# Refining a minibinder against a Cleopatravirinae tail fibers protein

The target is a tail fibers protein from Cleopatravirinae, possibly a single domain of it.

Target sequence: MATDVIKIQANIVSKGDILVYARKKYTIVYTLHFGSTVQLQYDGGYFNFNEGRIVEIVDKRIEMPTIGFPNQIHPVFLPVENNMETLNIQNAIEAQRILLQKLEQMLDLQQLAPTEDGKIAIGNCNIRVDKASIVKAARDEMKVAASKSAELIKKL

Starting binder sequence: DEEEEEEAFRKAFREHIAASGGNPREILEFLRDFNEYMARNGSSKRLLSFRSEAIQIFLELVQ

Predicted structure:
Amino acid sequence: MATDVIKIQANIVSKGDILVYARKKYTIVYTLHFGSTVQLQYDGGYFNFNEGRIVEIVDKRIEMPTIGFPNQIHPVFLPVENNMETLNIQNAIEAQRILLQKLEQMLDLQQLAPTEDGKIAIGNCNIRVDKASIVKAARDEMKVAASKSAELIKKL
Amino acid sequence: DEEEEEEAFRKAFREHIAASGGNPREILEFLRDFNEYMARNGSSKRLLSFRSEAIQIFLELVQ
Repeated sequence: MATDVIKIQANIVSKGDILVYARKKYTIVYTLHFGSTVQLQYDGGYFNFNEGRIVEIVDKRIEMPTIGFPNQIHPVFLPVENNMETLNIQNAIEAQRILLQKLEQMLDLQQLAPTEDGKIAIGNCNIRVDKASIVKAARDEMKVAASKSAELIKKL
Repeated sequence: DEEEEEEAFRKAFREHIAASGGNPREILEFLRDFNEYMARNGSSKRLLSFRSEAIQIFLELVQ
């Protein structure tokens, strides 16, 4: 019963990815970025990794169905195309994926009610962080991602 | 052709907003599905420009 995995930087692991670590699978329910550290939270715990740490996740690009559109899950672009137009389009798609990830994080954070000390619990791990600081960071990351997306589309 | 493809996605986006009642999370799901479609099937400047426009509309709705 083989599990196909891909190697990615911890920084780009998203909610719903299944981390494979120490021969176990962890479904990531939330990610939190602070400084050069990314925290990958699962039901019952978390891992802190350096943002550039290479980790393994289950290869969802093969298994994930496309909802609402006729398409296929294929990573076929990566090994074959190096022309500038294809690379620019792929970069724009990735920048927008990151923007949507940050938007979802912001929506999740905004819905959490802070305690009297201004902190919120994130995910199911009881990690308490300052709500204003985390919402600001998410908004700043959104602005950067939106700016990168707009810049890349202009170059097309 | 790219114009027909953009029009189809623009129509789908409008229909999804109407069906969801403007629910931000359902709109976000549509935009993620759209992004996955482009990642798998390729895209164009025209389609990416529409998606950028759609994201800006979404940002205004949640702010």

All structures here are models, and every effect on binding is a computed estimate that has not been tested in the laboratory.

## Candidate 1

I55->M, in the binder's third helix, leaves predicted affinity essentially unchanged. Methionine is more flexible than the branched isoleucine, but neither version can be placed reliably on the target. The starting sequence remains the working design.

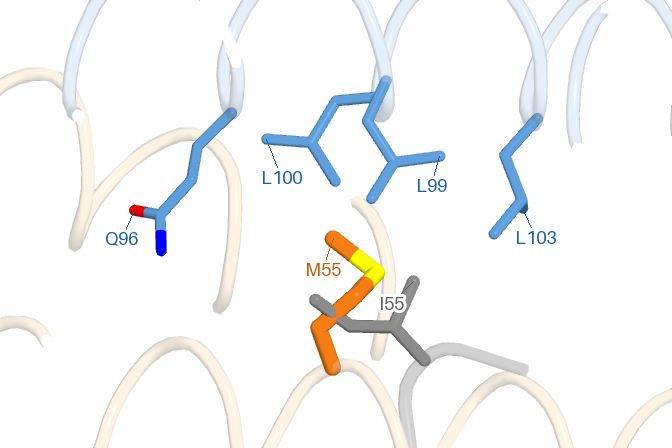
I55->M near target Q96, L99, L100 and L103, with the old side chain gray, the new one orange and target residues blue. Here and below, any dashes link polar atoms that lie close in one sampled model; some don't hold up in repeat predictions, and the text doesn't count them.

## Candidate 2

A19->R is predicted to boost binding and enters the working design. The binder now adopts a credible pose, yet this first-helix arginine makes no consistent contact with the target. Any benefit is presumably indirect.

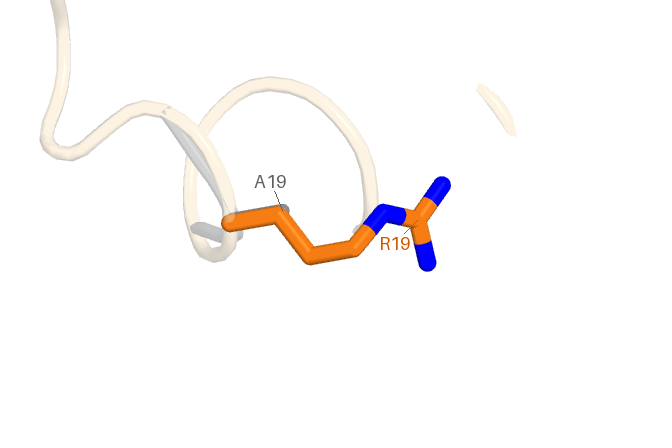
A19->R, with no target residue close enough to draw.

## Candidate 3

Y37->S/I55->L is expected to hurt and is dropped. In the working design, second-helix Y37 grazes target F69, while I55 rests against target L99 and L100. Removing the ring and reshaping the hydrophobic side chain leaves the pose uncertain, and either change could be responsible.

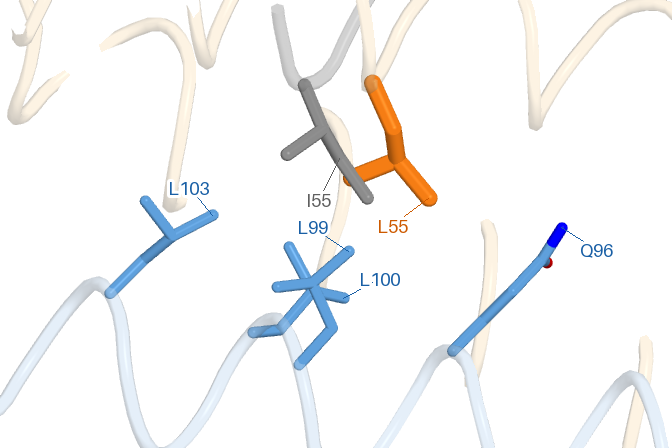
I55->L beside target Q96, L99, L100 and L103.

## Candidate 4

With S43->A/L59->I, predicted affinity holds level, so the working design stays. Binder loop residue S43 sits against target I93, whereas alanine only brushes I89 and I93. In the third helix, isoleucine keeps leucine's contacts with target L103 and M142. Elsewhere, binder V62 gains target L107 and M38 loses target I93, while binder L48 trades target A92 and I153 for I89.

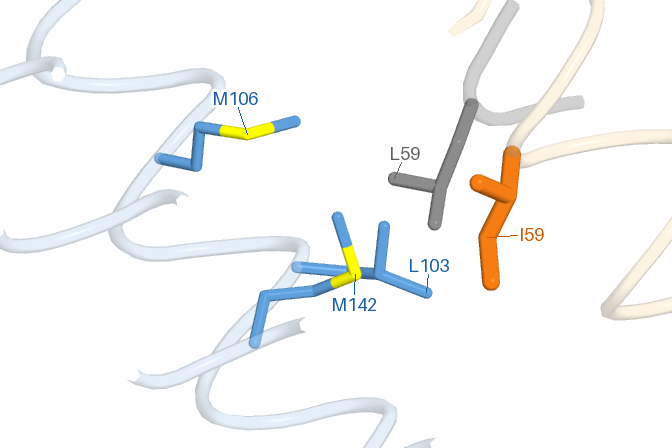
L59->I beside target L103, M106 and M142.

## Candidate 5

E36->K/L48->K is predicted to bind far worse and is discarded. Second-helix E36 has no lasting target contact, but third-helix L48 nestles among target A92, I93 and I153 and forms a backbone hydrogen bond with Q96. The variant has no dependable pose. Placing a charge in that hydrophobic patch is the likelier cause, although the charge reversal at position 36 may contribute.

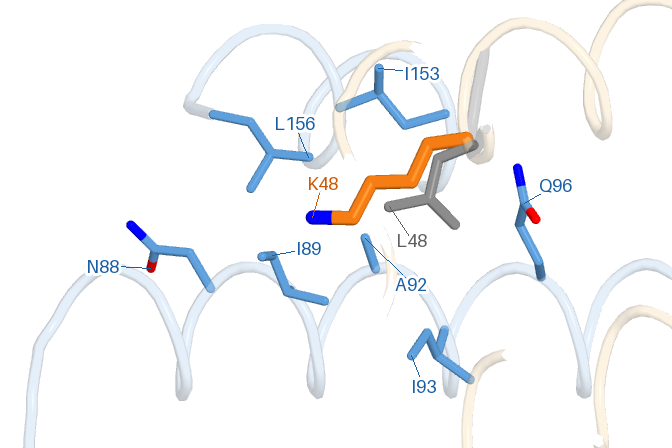
L48->K overlaid on the earlier pose, near target A92, I93, Q96 and I153.

## Candidate 6

Predicted affinity is lower for L31->Y/N35->L, which is not kept. On the binder's second helix, L31 meets target L100 and N35 lies against target R97. After the substitutions, the placement becomes unreliable. Tyrosine may crowd the leucine contact, or leucine may suit the charged arginine less well than asparagine does.

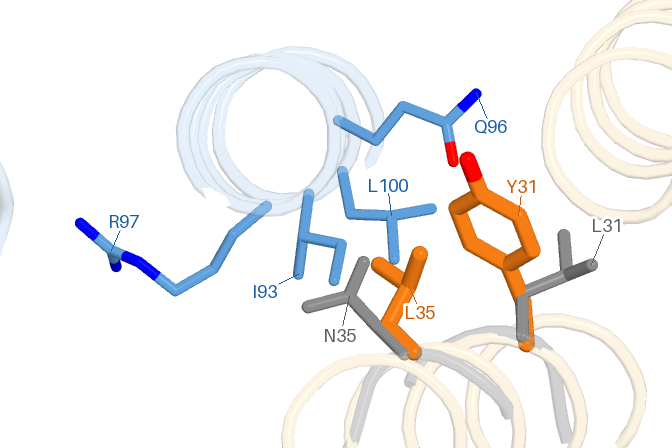
L31->Y/N35->L overlaid on the earlier pose, near target I93, Q96, R97 and L100.

## Candidate 7

H16->N/L59->I is expected to help, and both substitutions join R19 in the working design. First-helix position 16 has no persistent target contact with either side chain, and I59 meets target L103 and M142 just as leucine does. The contacts do not explain the gain. Since L59->I also appears in the neutral candidate 4, neither substitution can be credited alone.

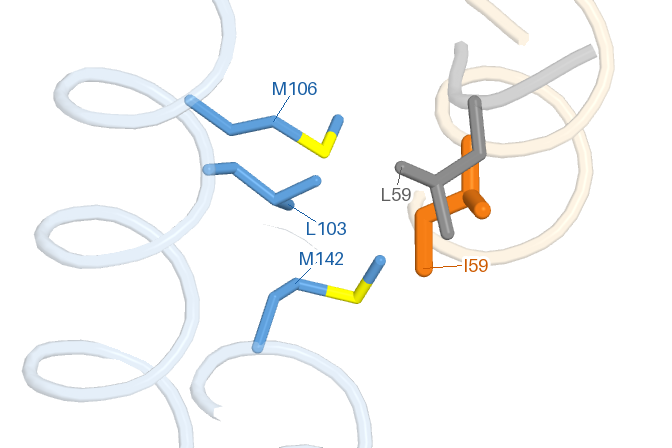
L59->I next to target L103, M106 and M142.

## Candidate 8

S43->A/I59->L is predicted to diminish binding and is set aside. Alanine again loosens the loop's contact with target I93, only skimming it, L78 and I89. Leucine retains target L103 and M142. The binder moves, bringing its A8 onto target I73 and its F30 and F34 onto target F69, while its L48 loses target A92. Added contacts need not mean a better prediction.

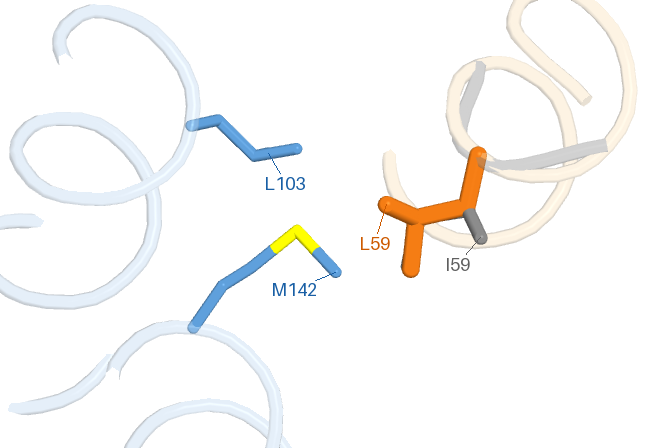
I59->L beside target L103 and M142.

## Candidate 9

L28->R/K45->V sharply lowers predicted affinity and is rejected. Second-helix L28 lies against target E104, while third-helix K45 contacts target L156 and hydrogen-bonds to its backbone. Arginine might seem a good partner for glutamate, but no trustworthy pose remains. The lost leucine packing and valine's lack of a side-chain hydrogen-bond donor are both plausible causes.

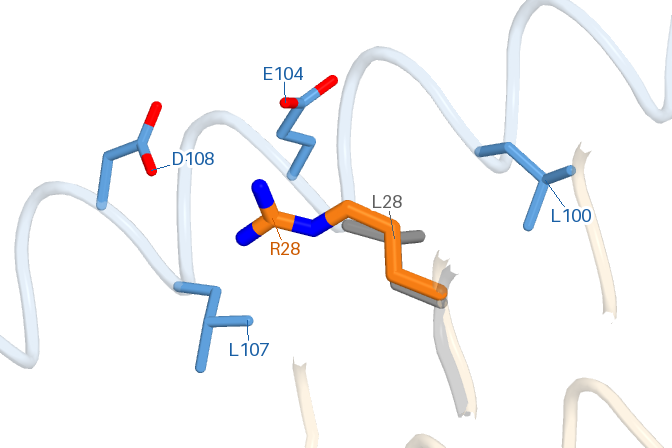
L28->R overlaid on the earlier pose, near target L100, E104, L107 and D108.

## Candidate 10

P24->R is predicted to bind worse, so proline stays. At the start of the binder's second helix, proline presses against target L107, whereas arginine only grazes L107 and Q110. Binder F58 picks up L107, evidently without compensating. Proline's compact ring may suit both the helix start and this nonpolar neighbor.

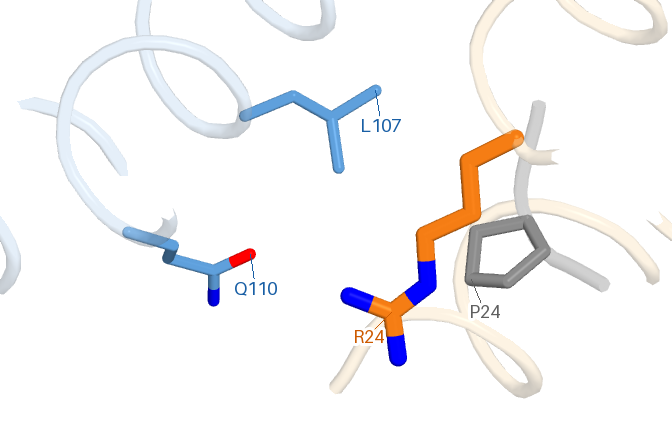
P24->R beside target L107 and Q110.

## Candidate 11

Q63->W makes little difference to predicted affinity and is not adopted. The binder's terminal glutamine makes only glancing contact with target R139, M142 and K143. Tryptophan instead lies against target L103, M106, L107 and Q110, hydrogen-bonding to Q110. These contacts look attractive, and the model does not reveal why they bring no gain.

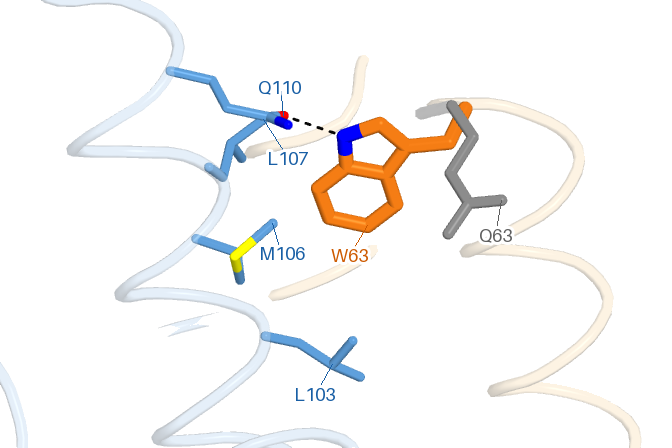
Q63->W beside target L103, M106, L107 and Q110.

## Candidate 12

For R32->Q/L48->F, predicted affinity is lower, and the working design stands. Second-helix R32 forms a salt bridge with target E104, which glutamine replaces with a hydrogen bond and packing against target L100. Phenylalanine keeps target A92, I93 and I153 and reaches L156, but loses I89 and the backbone hydrogen bond to Q96. As the pose adjusts, binder N35 meets target L100 and binder S52 bonds to target Q96. The missing charge pair, the bulkier ring or both may account for the decline.

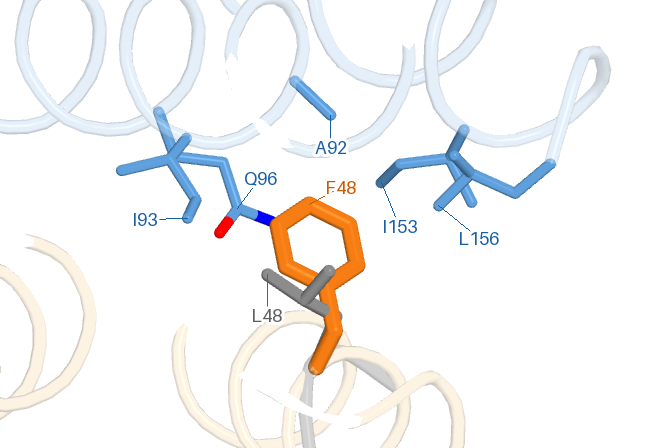
L48->F among target A92, I93, Q96, I153 and L156.

## Candidate 13

R51->T is predicted to boost binding substantially and is carried into the working design. In the third helix, arginine both leans on target Q96 and hydrogen-bonds to it, while threonine keeps just the hydrogen bond. The binder repositions: its N35 bonds to the backbone of target I93, and its F58 replaces P24 against target L107. A shorter polar side chain may let the helices settle more favorably while still satisfying Q96.

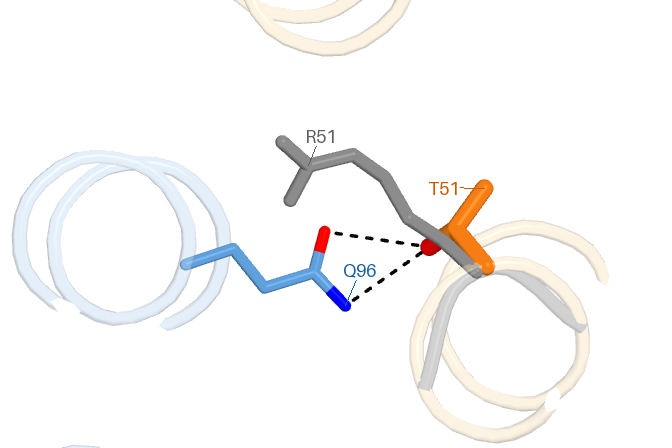
R51->T beside target Q96.

## Candidate 14

E29->R is expected neither to help nor to hurt, and is left out. This second-helix glutamate has no regular target partner, and arginine merely brushes the like-charged target R61. A shift in pose adds a backbone hydrogen bond between binder S52 and target Q96, without apparent benefit.

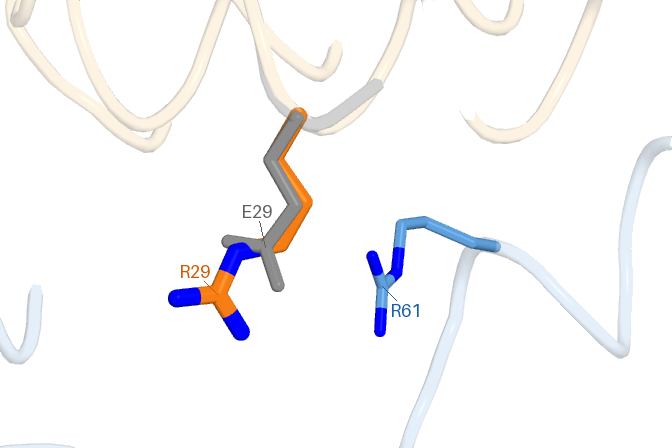
E29->R near target R61.

## Candidate 15

Predicted affinity is about the same with K11->Q, so lysine is retained. Neither side chain at this first-helix position consistently engages the target, which may explain why the charge is dispensable. The pose moves, and the backbone hydrogen bond between binder S52 and target Q96 appears again.

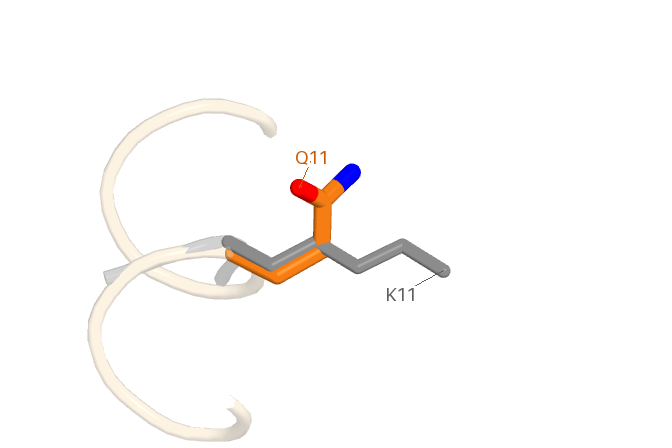
K11->Q, with no target residue within drawing range.

## Candidate 16

E4->R has no clear effect on predicted binding and is not taken forward. Near the start of the first helix, glutamate has no stable target contact and arginine only skims target P70. In the shifted pose, binder E5 meets target P70 and binder D33 meets target M64, but these loop contacts seem to add little.

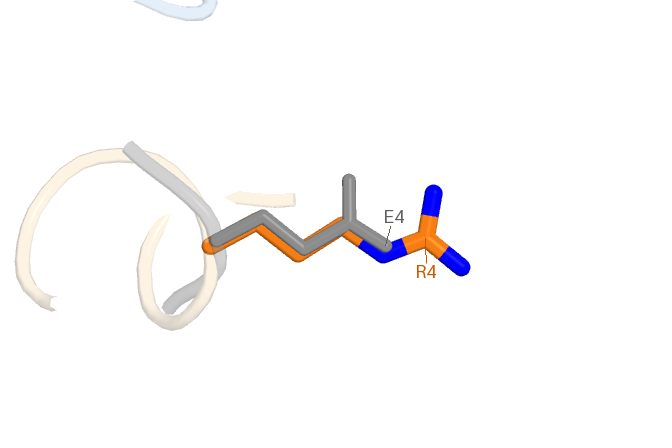
E4->R, with no target residue near enough to show.

## Candidate 17

E4->M/A12->V is predicted to bind about as well as the working design, which is kept. Methionine, like glutamate, finds no lasting partner. Further along the first helix, valine rests on target F69 as alanine does, suggesting room for either small hydrophobic residue. The backbone bond between binder S52 and target Q96 recurs, again without a gain.

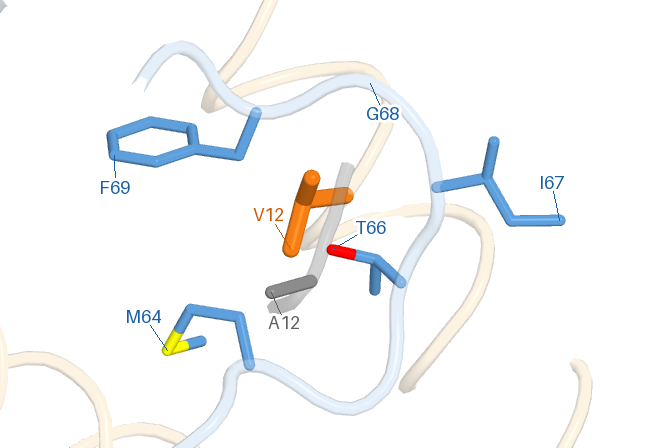
A12->V beside the target loop containing M64, I67 and F69.

## Candidate 18

N41->V/S43->F is expected to hurt and is not retained. At the end of the binder's second helix, N41 lightly touches target P75 and F77, while valine brushes only F77. Phenylalanine gives up serine's contact with target I93 and just grazes I89, and binder T51 loses its hydrogen bond to target Q96. The ring may be too large for this loop site, though its effect is not isolated.

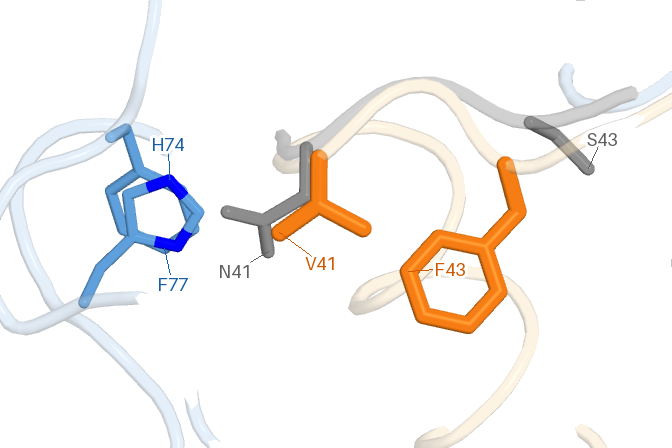
N41->V/S43->F near target H74 and F77.

## The resulting design

The best design overall is candidate 13, carrying H16->N/A19->R/R51->T/L59->I. Its predicted affinity is much higher than that of the starting binder, and its interface is modeled with confidence.

Final binder sequence: DEEEEEEAFRKAFRENIARSGGNPREILEFLRDFNEYMARNGSSKRLLSFTSEAIQIFIELVQ

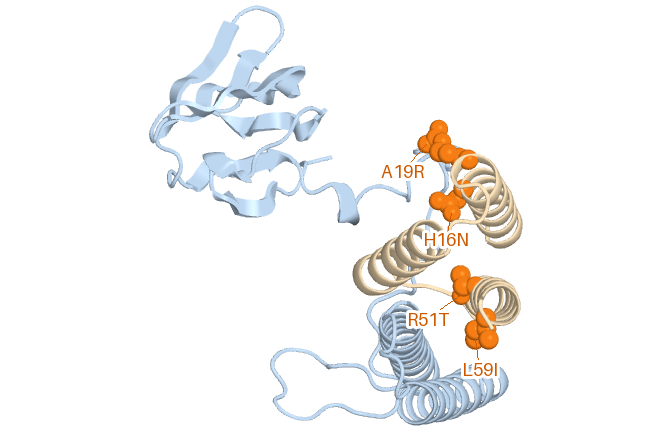
The final complex, with the target pale blue, the binder pale orange and the side chains that differ from the start as orange spheres.

## What this target wants

The predictions favor hydrophobic side chains along the target helix running from A92 to L107. Binder L48 covers target A92, I93 and nearby I153, with binder M38 also on I93. Binder L28, L31 and I55 gather around target L100, while binder F58, I59 and V62 cover target L103, L107 and M142. On the target's loops, F69 takes small or aromatic nonpolar partners: binder A8, F9, A12 and F34.

Polar contacts complete the modeled interface. The clearest preference is threonine over arginine at binder position 51, facing target Q96. Binder R25 and R32 supply positive charges for target D108 and E104, and binder N35 and K45 hydrogen-bond to the target backbone at I93 and L156. Binder N16 and R19 belong to the favored design, although no direct contact explains their role.

The predictions argue against arginine at binder position 24. From paired substitutions, they also suggest avoiding charge at 28 or 48, larger rings at 31, 43 or 48, and the loss of polar or charged partners at 32, 35 or 45. The changes tried at binder positions 4, 11, 12, 29 and 63 offer no predicted advantage, even when they add contacts.